# A helical minibinder on the loops of NrdI

The starting design is a 90-residue helical minibinder that lies across several surface loops of the bacterial protein NrdI. Its structures are predicted, and every outcome comes from comparing computed interfaces, not from measurement.

Target sequence: MIHIYYDSKTGNVQRFMDKLTQITGWHGHKITEDLEVTEPGHLVTFTTNFGQVPEQTLLFMKRASAMINSVTSSGNRNWGRNFGLAADKIAADFDIPLAFKFELSGTMEDINQFIDIIKNHNYDSERGSKKLDIA

Starting design: NPPPPTPEEAIQAVKDALERSLGGRNPELKRKVMAAFGAGDDAKLDELWAESNRLITPEELAAVRRAMEKVVEAYQADPEAFLEELRRHQ

Structure prediction before any mutation:
């Protein structure tokens, strides 16, 4: 079973997660202050405030990073090459692989790419052992 | 590598890119985008970007994206200075 911990403010990540879980049956866990992390999994977040990590995501990672094996971020391509910068920051700050970036709520192609990346990550690497290549 | 843009240069790049893309075509949408940008209202800005992207050419969109890259570079170099300058443009 694959577990995804996610943060969503405007509904973009929520819509991505709804599509993802309907297709895969993977377990989505919406981040709250009280969320207890009992299973290893992957983070899906969004980018805010001129390329920043959402505060709730950052607080979650500070308490749960040992259980988080990769990071993905939603973004807006109108920010250019720096879209999804929250994923880069989390990956660097917590020393975990950056798995993927997608625009807004994601396309079906984004969903399929994310599935392939996460499945390969779980087969090819131990927790914290390898950064995933995006390209 | 060249030094990061100043806050003034980055904000002016956004104004110029929006003027060239929306200024004559949809001046009200241009004003709304600038207002959401100046307020740091990411949700509103995402909504307005979707409308803007349907109206502008690929070349104009590329220029908007290059301007927003300068914004991120300027913010990362000195967030407090960038936010101070942004307030002057509200």
């Amino acid at each position: 079973m694959i577990h995804i911990y996610y943060d969503s403010k405007t509904g973009n990540v929520q819509r991505f997660m709804d599509k993802l879980t309907q297709i895969t049956g993977w377990h989505g866990h919406k981040i709250t202050e009280d969320l207890e992390v009992t299973e290893p999994g992957h983070l899906v977040t969004f980018t805010t405030n001129f390329g920043q990590v959402p505060e709730q995501t950052l607080l979650f990672m500070k308490r749960a990073s040992a259980m988080i094996n990769s990071v993905t971020s939603s973004g807006n391509r109108n920010w250019g090459r720096n879209f999804g910068l929250a994923a880069d920051k989390i990956a660097a700050d917590f020393d975990i692989p950056l798995a993927f970036k997608f625009e807004l709520s994601g396309t079906m192609e984004d969903i399929n790419q994310f599935i392939d990346i996460i499945k390969n990550h779980n087969y090819d690497s131990e927790r914290g052992s390898k950064k995933l290549d995006i390209a | 590598n060249p030094p990061p843009p100043t806050p003034e240069e980055a904000i002016q790049a956004v104004k110029d890119a929006l003027e060239r893309s929306l200024g004559g075509r949809n001046p009200e949408l241009k004003r709304k985008v600038m207002a959401a940008f100046g307020a740091g209202d990411d949700a509103k800005l995402d909504e307005l970007w979707a409308e803007s992207n349907r109206l502008i050419t690929p070349e104009e969109l590329a220029a908007v994206r290059r301007a927003m890259e300068k914004v991120v570079e300027a913010y990362q170099a000195d967030p407090e200075a960038f936010l101070e300058e942004l307030r002057r443009h509200q």

The binder's F37, V71, Y75, F82 and L86 gather around the target's F50. From helix 3, D42 hydrogen-bonds to the target's T48 and N49, and D46 to its N76, while W49 and N53 meet its N78. Helix 4 lays R65, M68, E69, V72 and E73 along the target loop from R77 to N82. Each round alters the template, meaning the best design so far.

## Around the target's N78 and F50

Round 1 makes the change W49→F in helix 3, and the design ranks higher. Both rings rest against the target's N78, so the contacts do not explain the gain, though the smaller ring may fit these surroundings more easily. F49 enters the template.

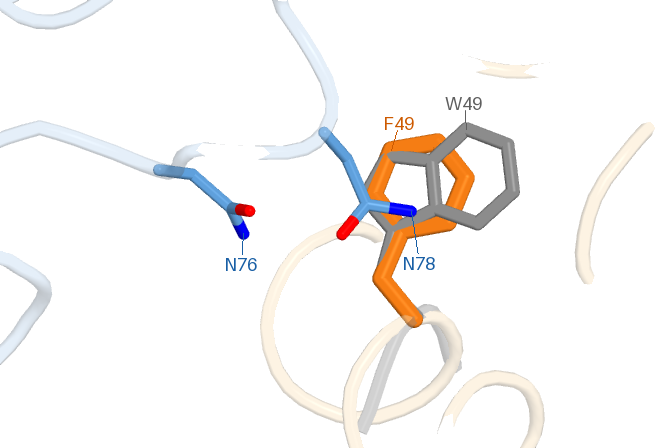
W49→F beside the target's N76 and N78, with the old side chain gray, the new one orange and target residues blue. In every panel, a dashed line is a polar contact in that particular model; the discussion ignores those that don't recur across predictions.

With F82→Y in helix 5, round 2 scores far below the template. The original phenylalanine lies against the target's F50, whereas the variant cannot be placed on NrdI with confidence. The added hydroxyl may be unwelcome in a nonpolar cluster, and F82 stays.

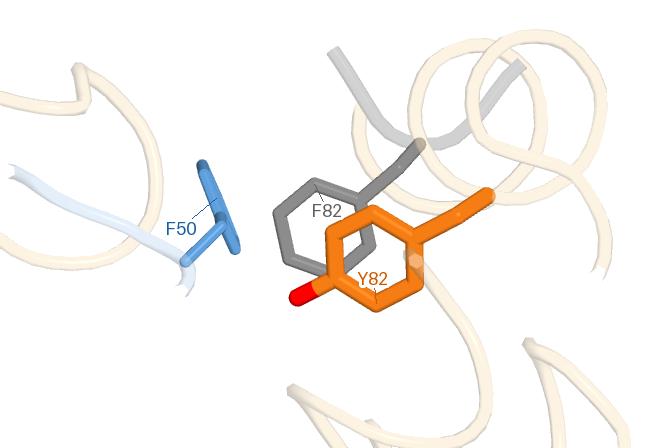
F82→Y next to the target's F50.

Round 3 combines F37→L/G40→Q/E73→D and is predicted to stabilize the complex. In helix 2, L37 keeps the contact with the target's F50. Loop residue 40, which as glycine only grazes the target's N49, now hydrogen-bonds to it through the backbone and also leans on F50. In helix 4, the shorter D73 preserves the salt bridge to the target's R81. Elsewhere, the binder's L45 and L83 reach the target's W79 and F50, respectively. All three changes are carried forward, and none can be credited alone.

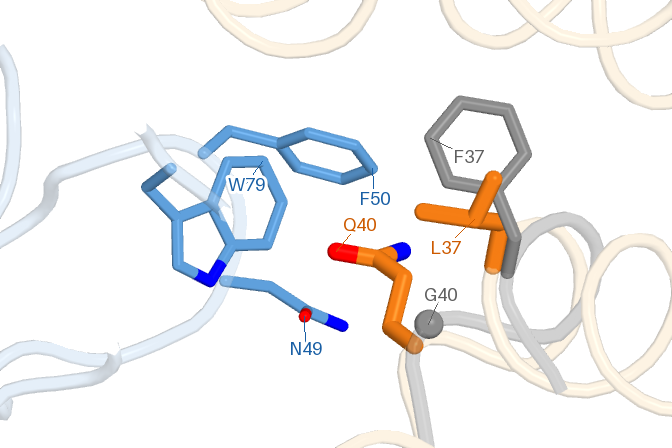
F37→L/G40→Q with the target's N49, F50 and W79.

In round 4, L61→V in helix 4 ranks far lower. Either side chain only brushes the target's N78, and the binder's L83 loses touch with the target's F50. That hardly accounts for so large a drop. Leucine may support the binder's own fold better than valine, which is less suited to helices, and the template keeps it.

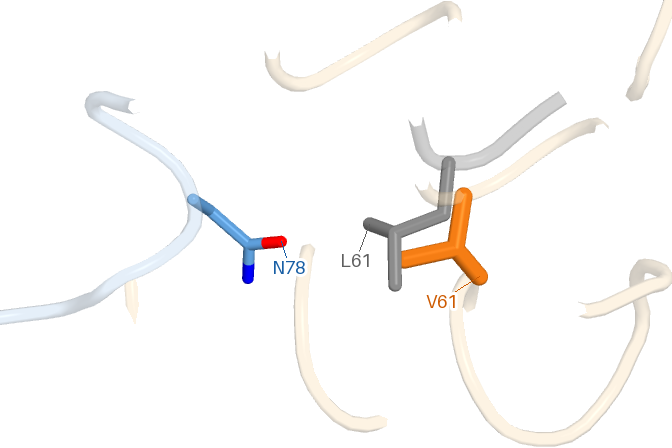
L61→V near the target's N78.

Round 5 introduces I11→V/M68→F, which scores above the template. Residue 11, in helix 1, has no lasting contact with NrdI in either form. In helix 4, M68 touches the target's N78 and W79, while F68 touches W79 alone. Nearby, the binder's F49 gains contact with that tryptophan, R65 hydrogen-bonds to the target's N78, and the E69 backbone bonds to the target's N82. Contacts from E69 to the target's G80 and from L83 to its F50 are lost. Aromatic packing around W79 is a plausible benefit, but the two changes are not tested separately. Both join the template.

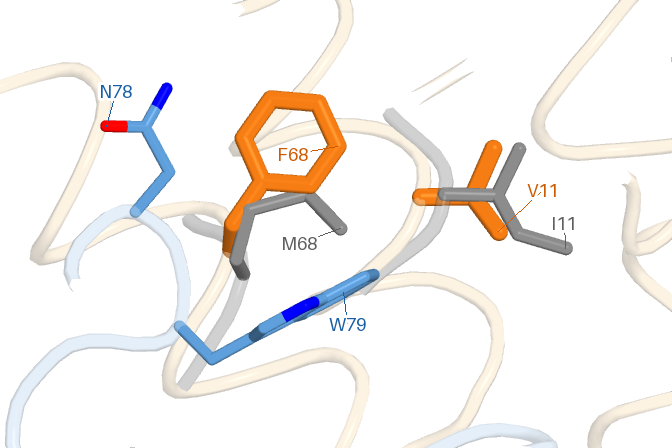
I11→V/M68→F, shown with the target's N78 and W79.

## The rim near the target's K89 and N49

Q76→E, in round 6, ranks about level with the template. This helix 4 glutamine hydrogen-bonds to the target's K89. Glutamate makes that a salt bridge and adds a hydrogen bond to the target's Q52. The cost of drawing a charged group out of water may cancel the gain, and Q76 remains.

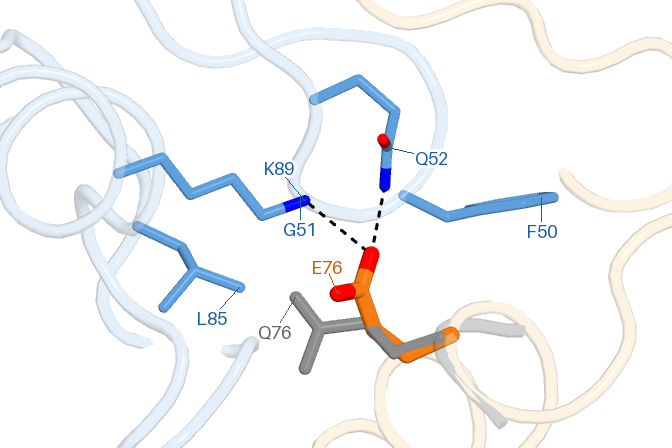
Q76→E among the target's Q52, L85 and K89.

Round 7 tries Q40→E/D42→E, and the variant is predicted to bind more weakly. E40 still touches the target's F50. E42 keeps the bond to the target's N49 backbone and forms a salt bridge with its K9, but gives up the hydrogen bond to its T48. The binder's L83 regains the target's F50, while V71 parts from the target's W79. Either the longer acid at 42 or the new charge at 40 could be responsible, and neither is kept.

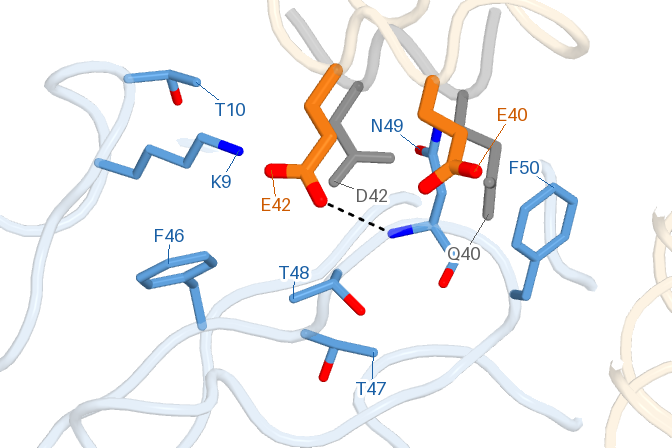
Q40→E/D42→E with the target's K9, T48, N49 and F50.

The changes of round 8, Q40→L/L61→S/V64→S, rank far worse. L40 maintains contact with the target's F50, but the serines in helix 4 lose the faint contacts that L61 and V64 make with its N78. The binder's R65 also loses its hydrogen bonds to the target's R77 and N78, and D46 leaves the target's L104. As in round 4, trimming nonpolar side chains may unsettle helix 4, although the leucine at 40 could contribute. The template stands.

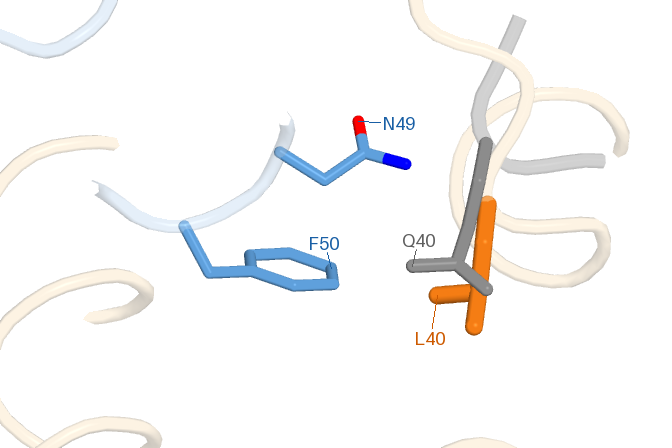
Q40→L beside the target's N49 and F50.

Round 9 makes Q40→M alone and ranks lower. Methionine touches the target's N49 as well as F50, and other contacts appear, including a salt bridge from the binder's R65 to the target's E103. These additions leave the decline unexplained, and Q40 is retained.

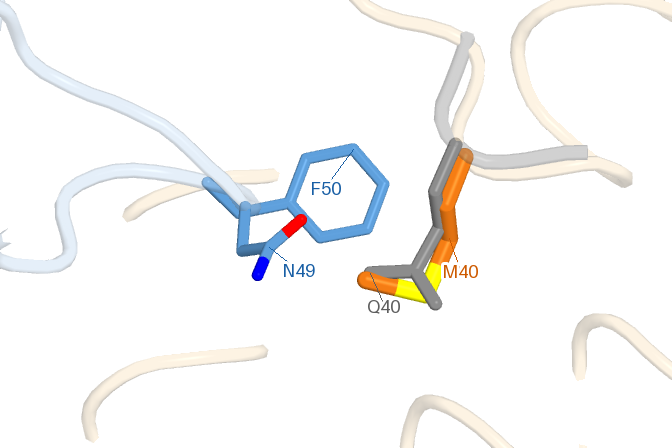
Q40→M beside the target's N49 and F50.

## The rings around the target's W79

In round 10, F49→L is predicted to destabilize the complex greatly. Leucine still meets the target's N78 but no longer reaches W79. The binder's V71 also loses that tryptophan, and the hydrogen bonds from R65 and E69 to the target's N78 and N82 disappear. A broad, flat ring at 49 seems to help seat this whole loop, and F49 stays.

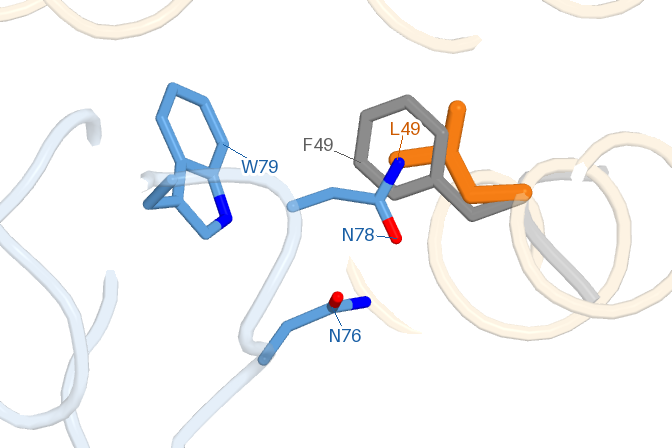
F49→L facing the target's N76, N78 and W79.

Round 11 alters helix 4 with V64→N/F68→G/Y75→F and scores about the same as the template. N64, like valine, skims the target's N78, and F75 covers the target's F50 and Q52 as tyrosine does. G68 has almost no contact with the target's W79, and R65 loses its bond to N78, but the binder's L37 now reaches the tryptophan. The ring at 68 thus appears dispensable in this combination, perhaps through compensation. The changes are not adopted.

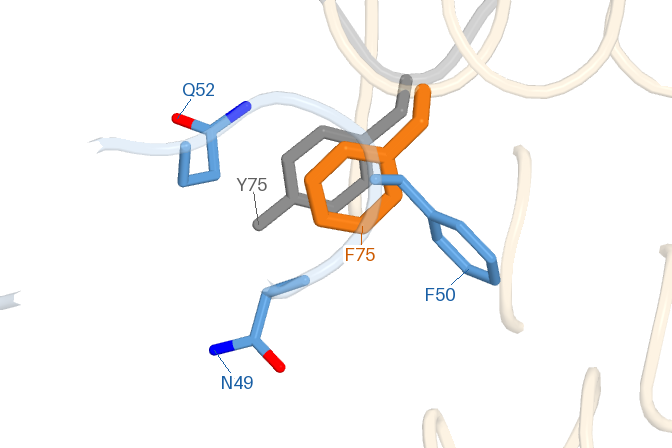
Y75→F with the target's N49, F50 and Q52.

## Along the target loop from R77 to N82

R65→M/E69→D, in round 12, ranks far below the template. In the template, R65 hydrogen-bonds to the target's R77 backbone and N78, while E69 engages both the backbone and the charged side chain of its R81. The variant has no reliable predicted placement, possibly because both polar anchors are disturbed together, and it is dropped.

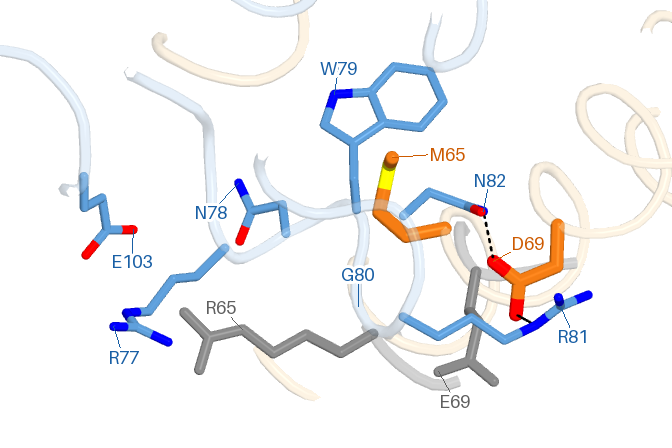
R65→M/E69→D along the target's R77 to N82.

Round 13 pairs E69→D/V72→L, and the design is predicted to bind much more weakly. D69 retains the salt bridge and hydrogen bond to the target's R81, and L72 touches the target's F50, W79 and N82 just as valine does. However, binder residues 69 and 73 both lose their hydrogen bonds to N82. A shorter acid beside a bulkier nonpolar residue may shift the helix against the loop. Neither change is kept.

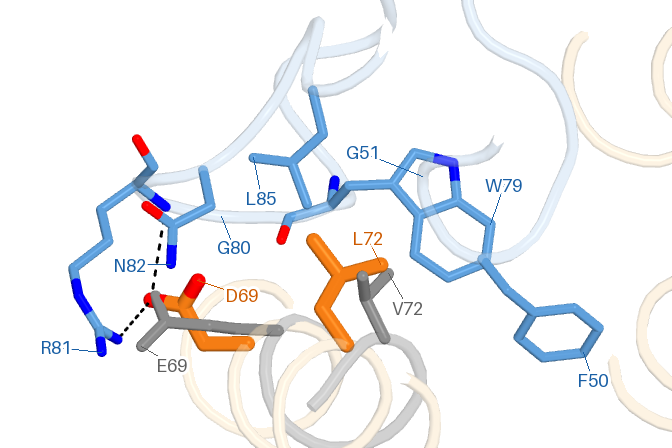
E69→D/V72→L with the target's F50, W79, R81 and N82.

Round 14 makes the single change R65→L, which scores far lower. Leucine rests on the target's N78, but its side chain cannot form arginine's hydrogen bonds, and contact with the target's R77 vanishes. The binder's E69 and V71 also lose their holds on the target's N82 and W79, respectively. The site appears to need arginine's reach and polar tip, so R65 remains.

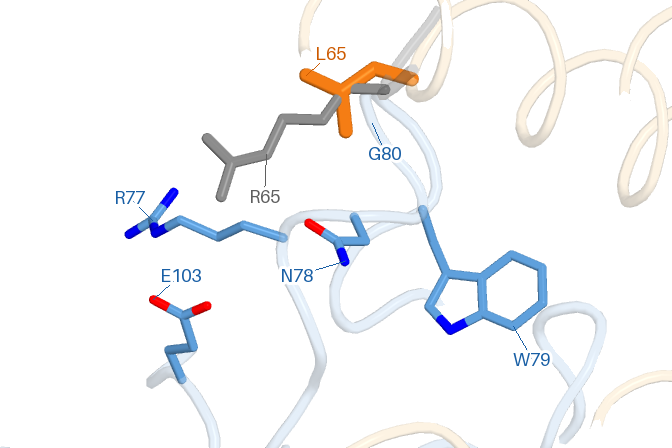
R65→L near the target's R77, N78 and E103.

With E69→P/D73→Y/F82→M, round 15 ranks far worse. P69 touches the target's W79 and Y73 grazes its N82, leaving its R81 without either acidic partner. M82 makes no steady contact in place of phenylalanine's with the target's F50, and hydrogen bonds to the target's T48 and K89 are lost too. Proline may also distort helix 4. The causes cannot be separated, and the template is unchanged.

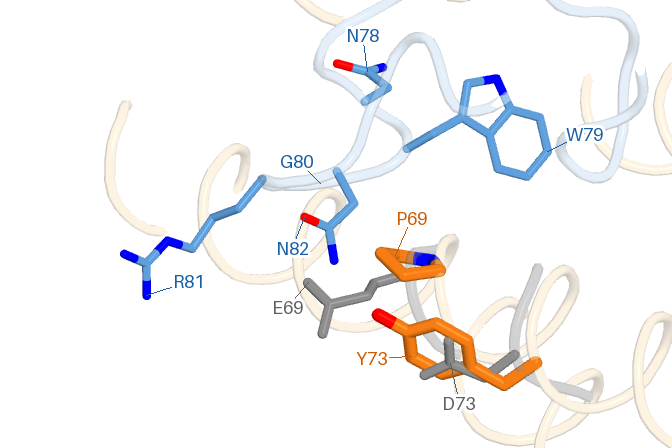
E69→P/D73→Y with the target's W79, R81 and N82.

Round 16 takes E69→D by itself, and it scores below the template. Aspartate still pairs with the target's R81, but the bonds from binder residues 69 and 73 to the target's N82 are again missing. New contacts from L37 and Q40 to the target's W79 and N49 do not make up the difference. Glutamate's extra methylene probably gives the better spacing, and E69 stays. The larger fall in round 13 suggests that V72→L adds a penalty there.

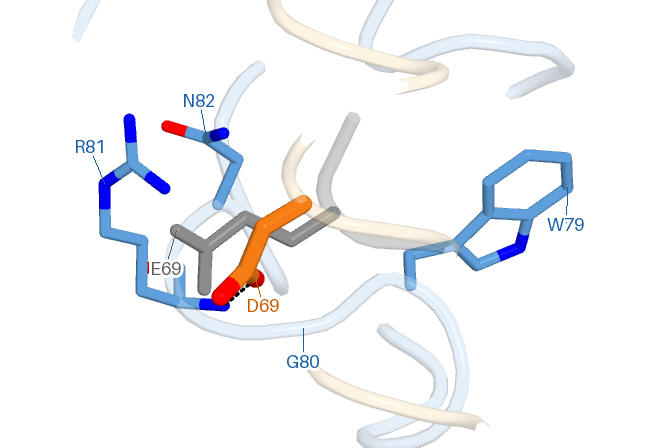
E69→D beside the target's G80, R81 and N82.

In round 17, Q40→M/R65→L/V72→E ranks far lower. No dependable arrangement of the complex emerges, so the new contacts are unknown. The first two changes are each unfavorable alone, and the third puts a charge where valine meets the target's F50 and W79, which is likely to be costly. None is carried forward.

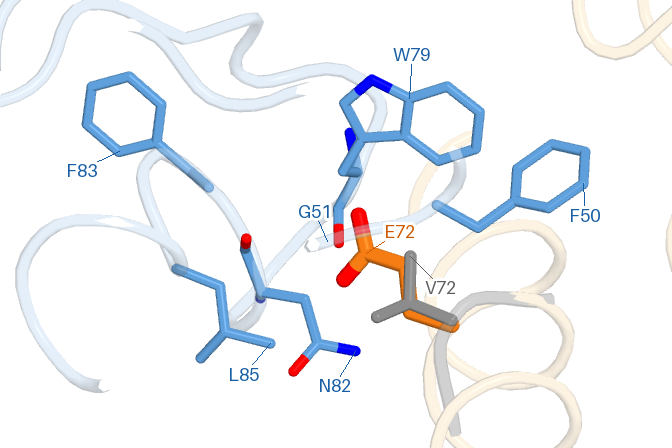
V72→E, with the variant laid onto the template's pose, near the target's F50, W79 and N82.

R65→W, in round 18, is predicted to destabilize the complex severely. The variant's position on NrdI is uncertain. A rigid indole presumably cannot reproduce the hydrogen bonds that flexible arginine makes to the target's R77 and N78, and the template keeps R65.

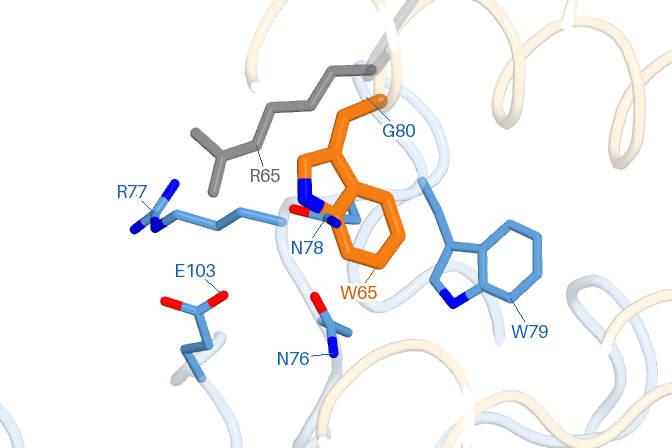
R65→W, with the variant laid onto the template's pose, near the target's R77, N78 and E103.

Round 19 makes F49→W in helix 3, and the ranking is essentially unchanged. Tryptophan covers the target's N78 and W79, as phenylalanine does, and extends to its N76. The advantage of phenylalanine in round 1 therefore seems to depend on the surrounding residues, some of which have since changed. F49 is retained.

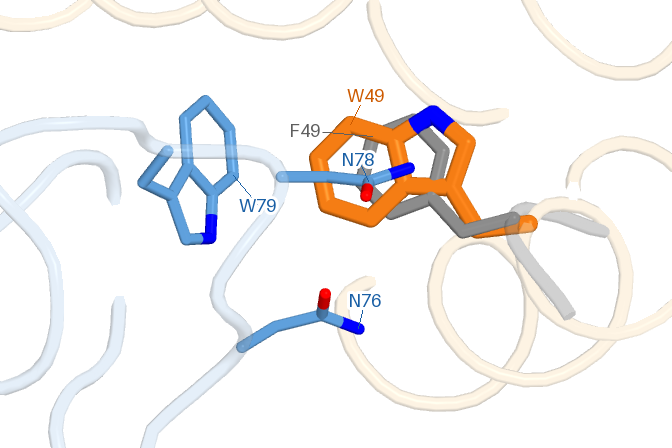
F49→W facing the target's N76, N78 and W79.

## The interface as a whole

The best design is the template formed in round 5. It carries I11→V/F37→L/G40→Q/W49→F/M68→F/E73→D, ranks far above the starting design, and has a confidently predicted interface.

Final design: NPPPPTPEEAVQAVKDALERSLGGRNPELKRKVMAALGAQDDAKLDELFAESNRLITPEELAAVRRAFEKVVDAYQADPEAFLEELRRHQ

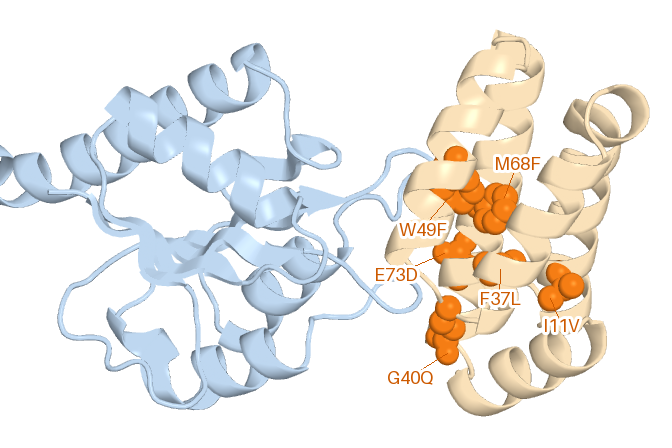
The final complex, with the target pale blue, the binder pale orange and the side chains that differ from the start as orange spheres.

The predictions favor a binder that surrounds NrdI's F50 and W79 with nonpolar side chains, here L37, L45, F68, V71, V72, Y75, F82 and L86. Binder position 49 does best with an aromatic ring, either phenylalanine or tryptophan in the final setting, and position 82 with phenylalanine. Position 68 appears more tolerant, at least when other residues change with it.

Around that core, they favor polar groups of a particular reach: arginine at 65 for the target's R77 and N78, and glutamate at 69 with an acid at 73 for its R81 and N82. Glutamine at 40, aspartate at 42 and leucine at 61 are also worth keeping. The predictions disfavor a hydroxyl at 82, leucine at 49, a smaller residue at 61, nonpolar replacements at 65 and a shorter acid at 69. Less directly, they argue against extra bulk or charge at 72. Added salt bridges at the rim bring no predicted gain in the variants that form them.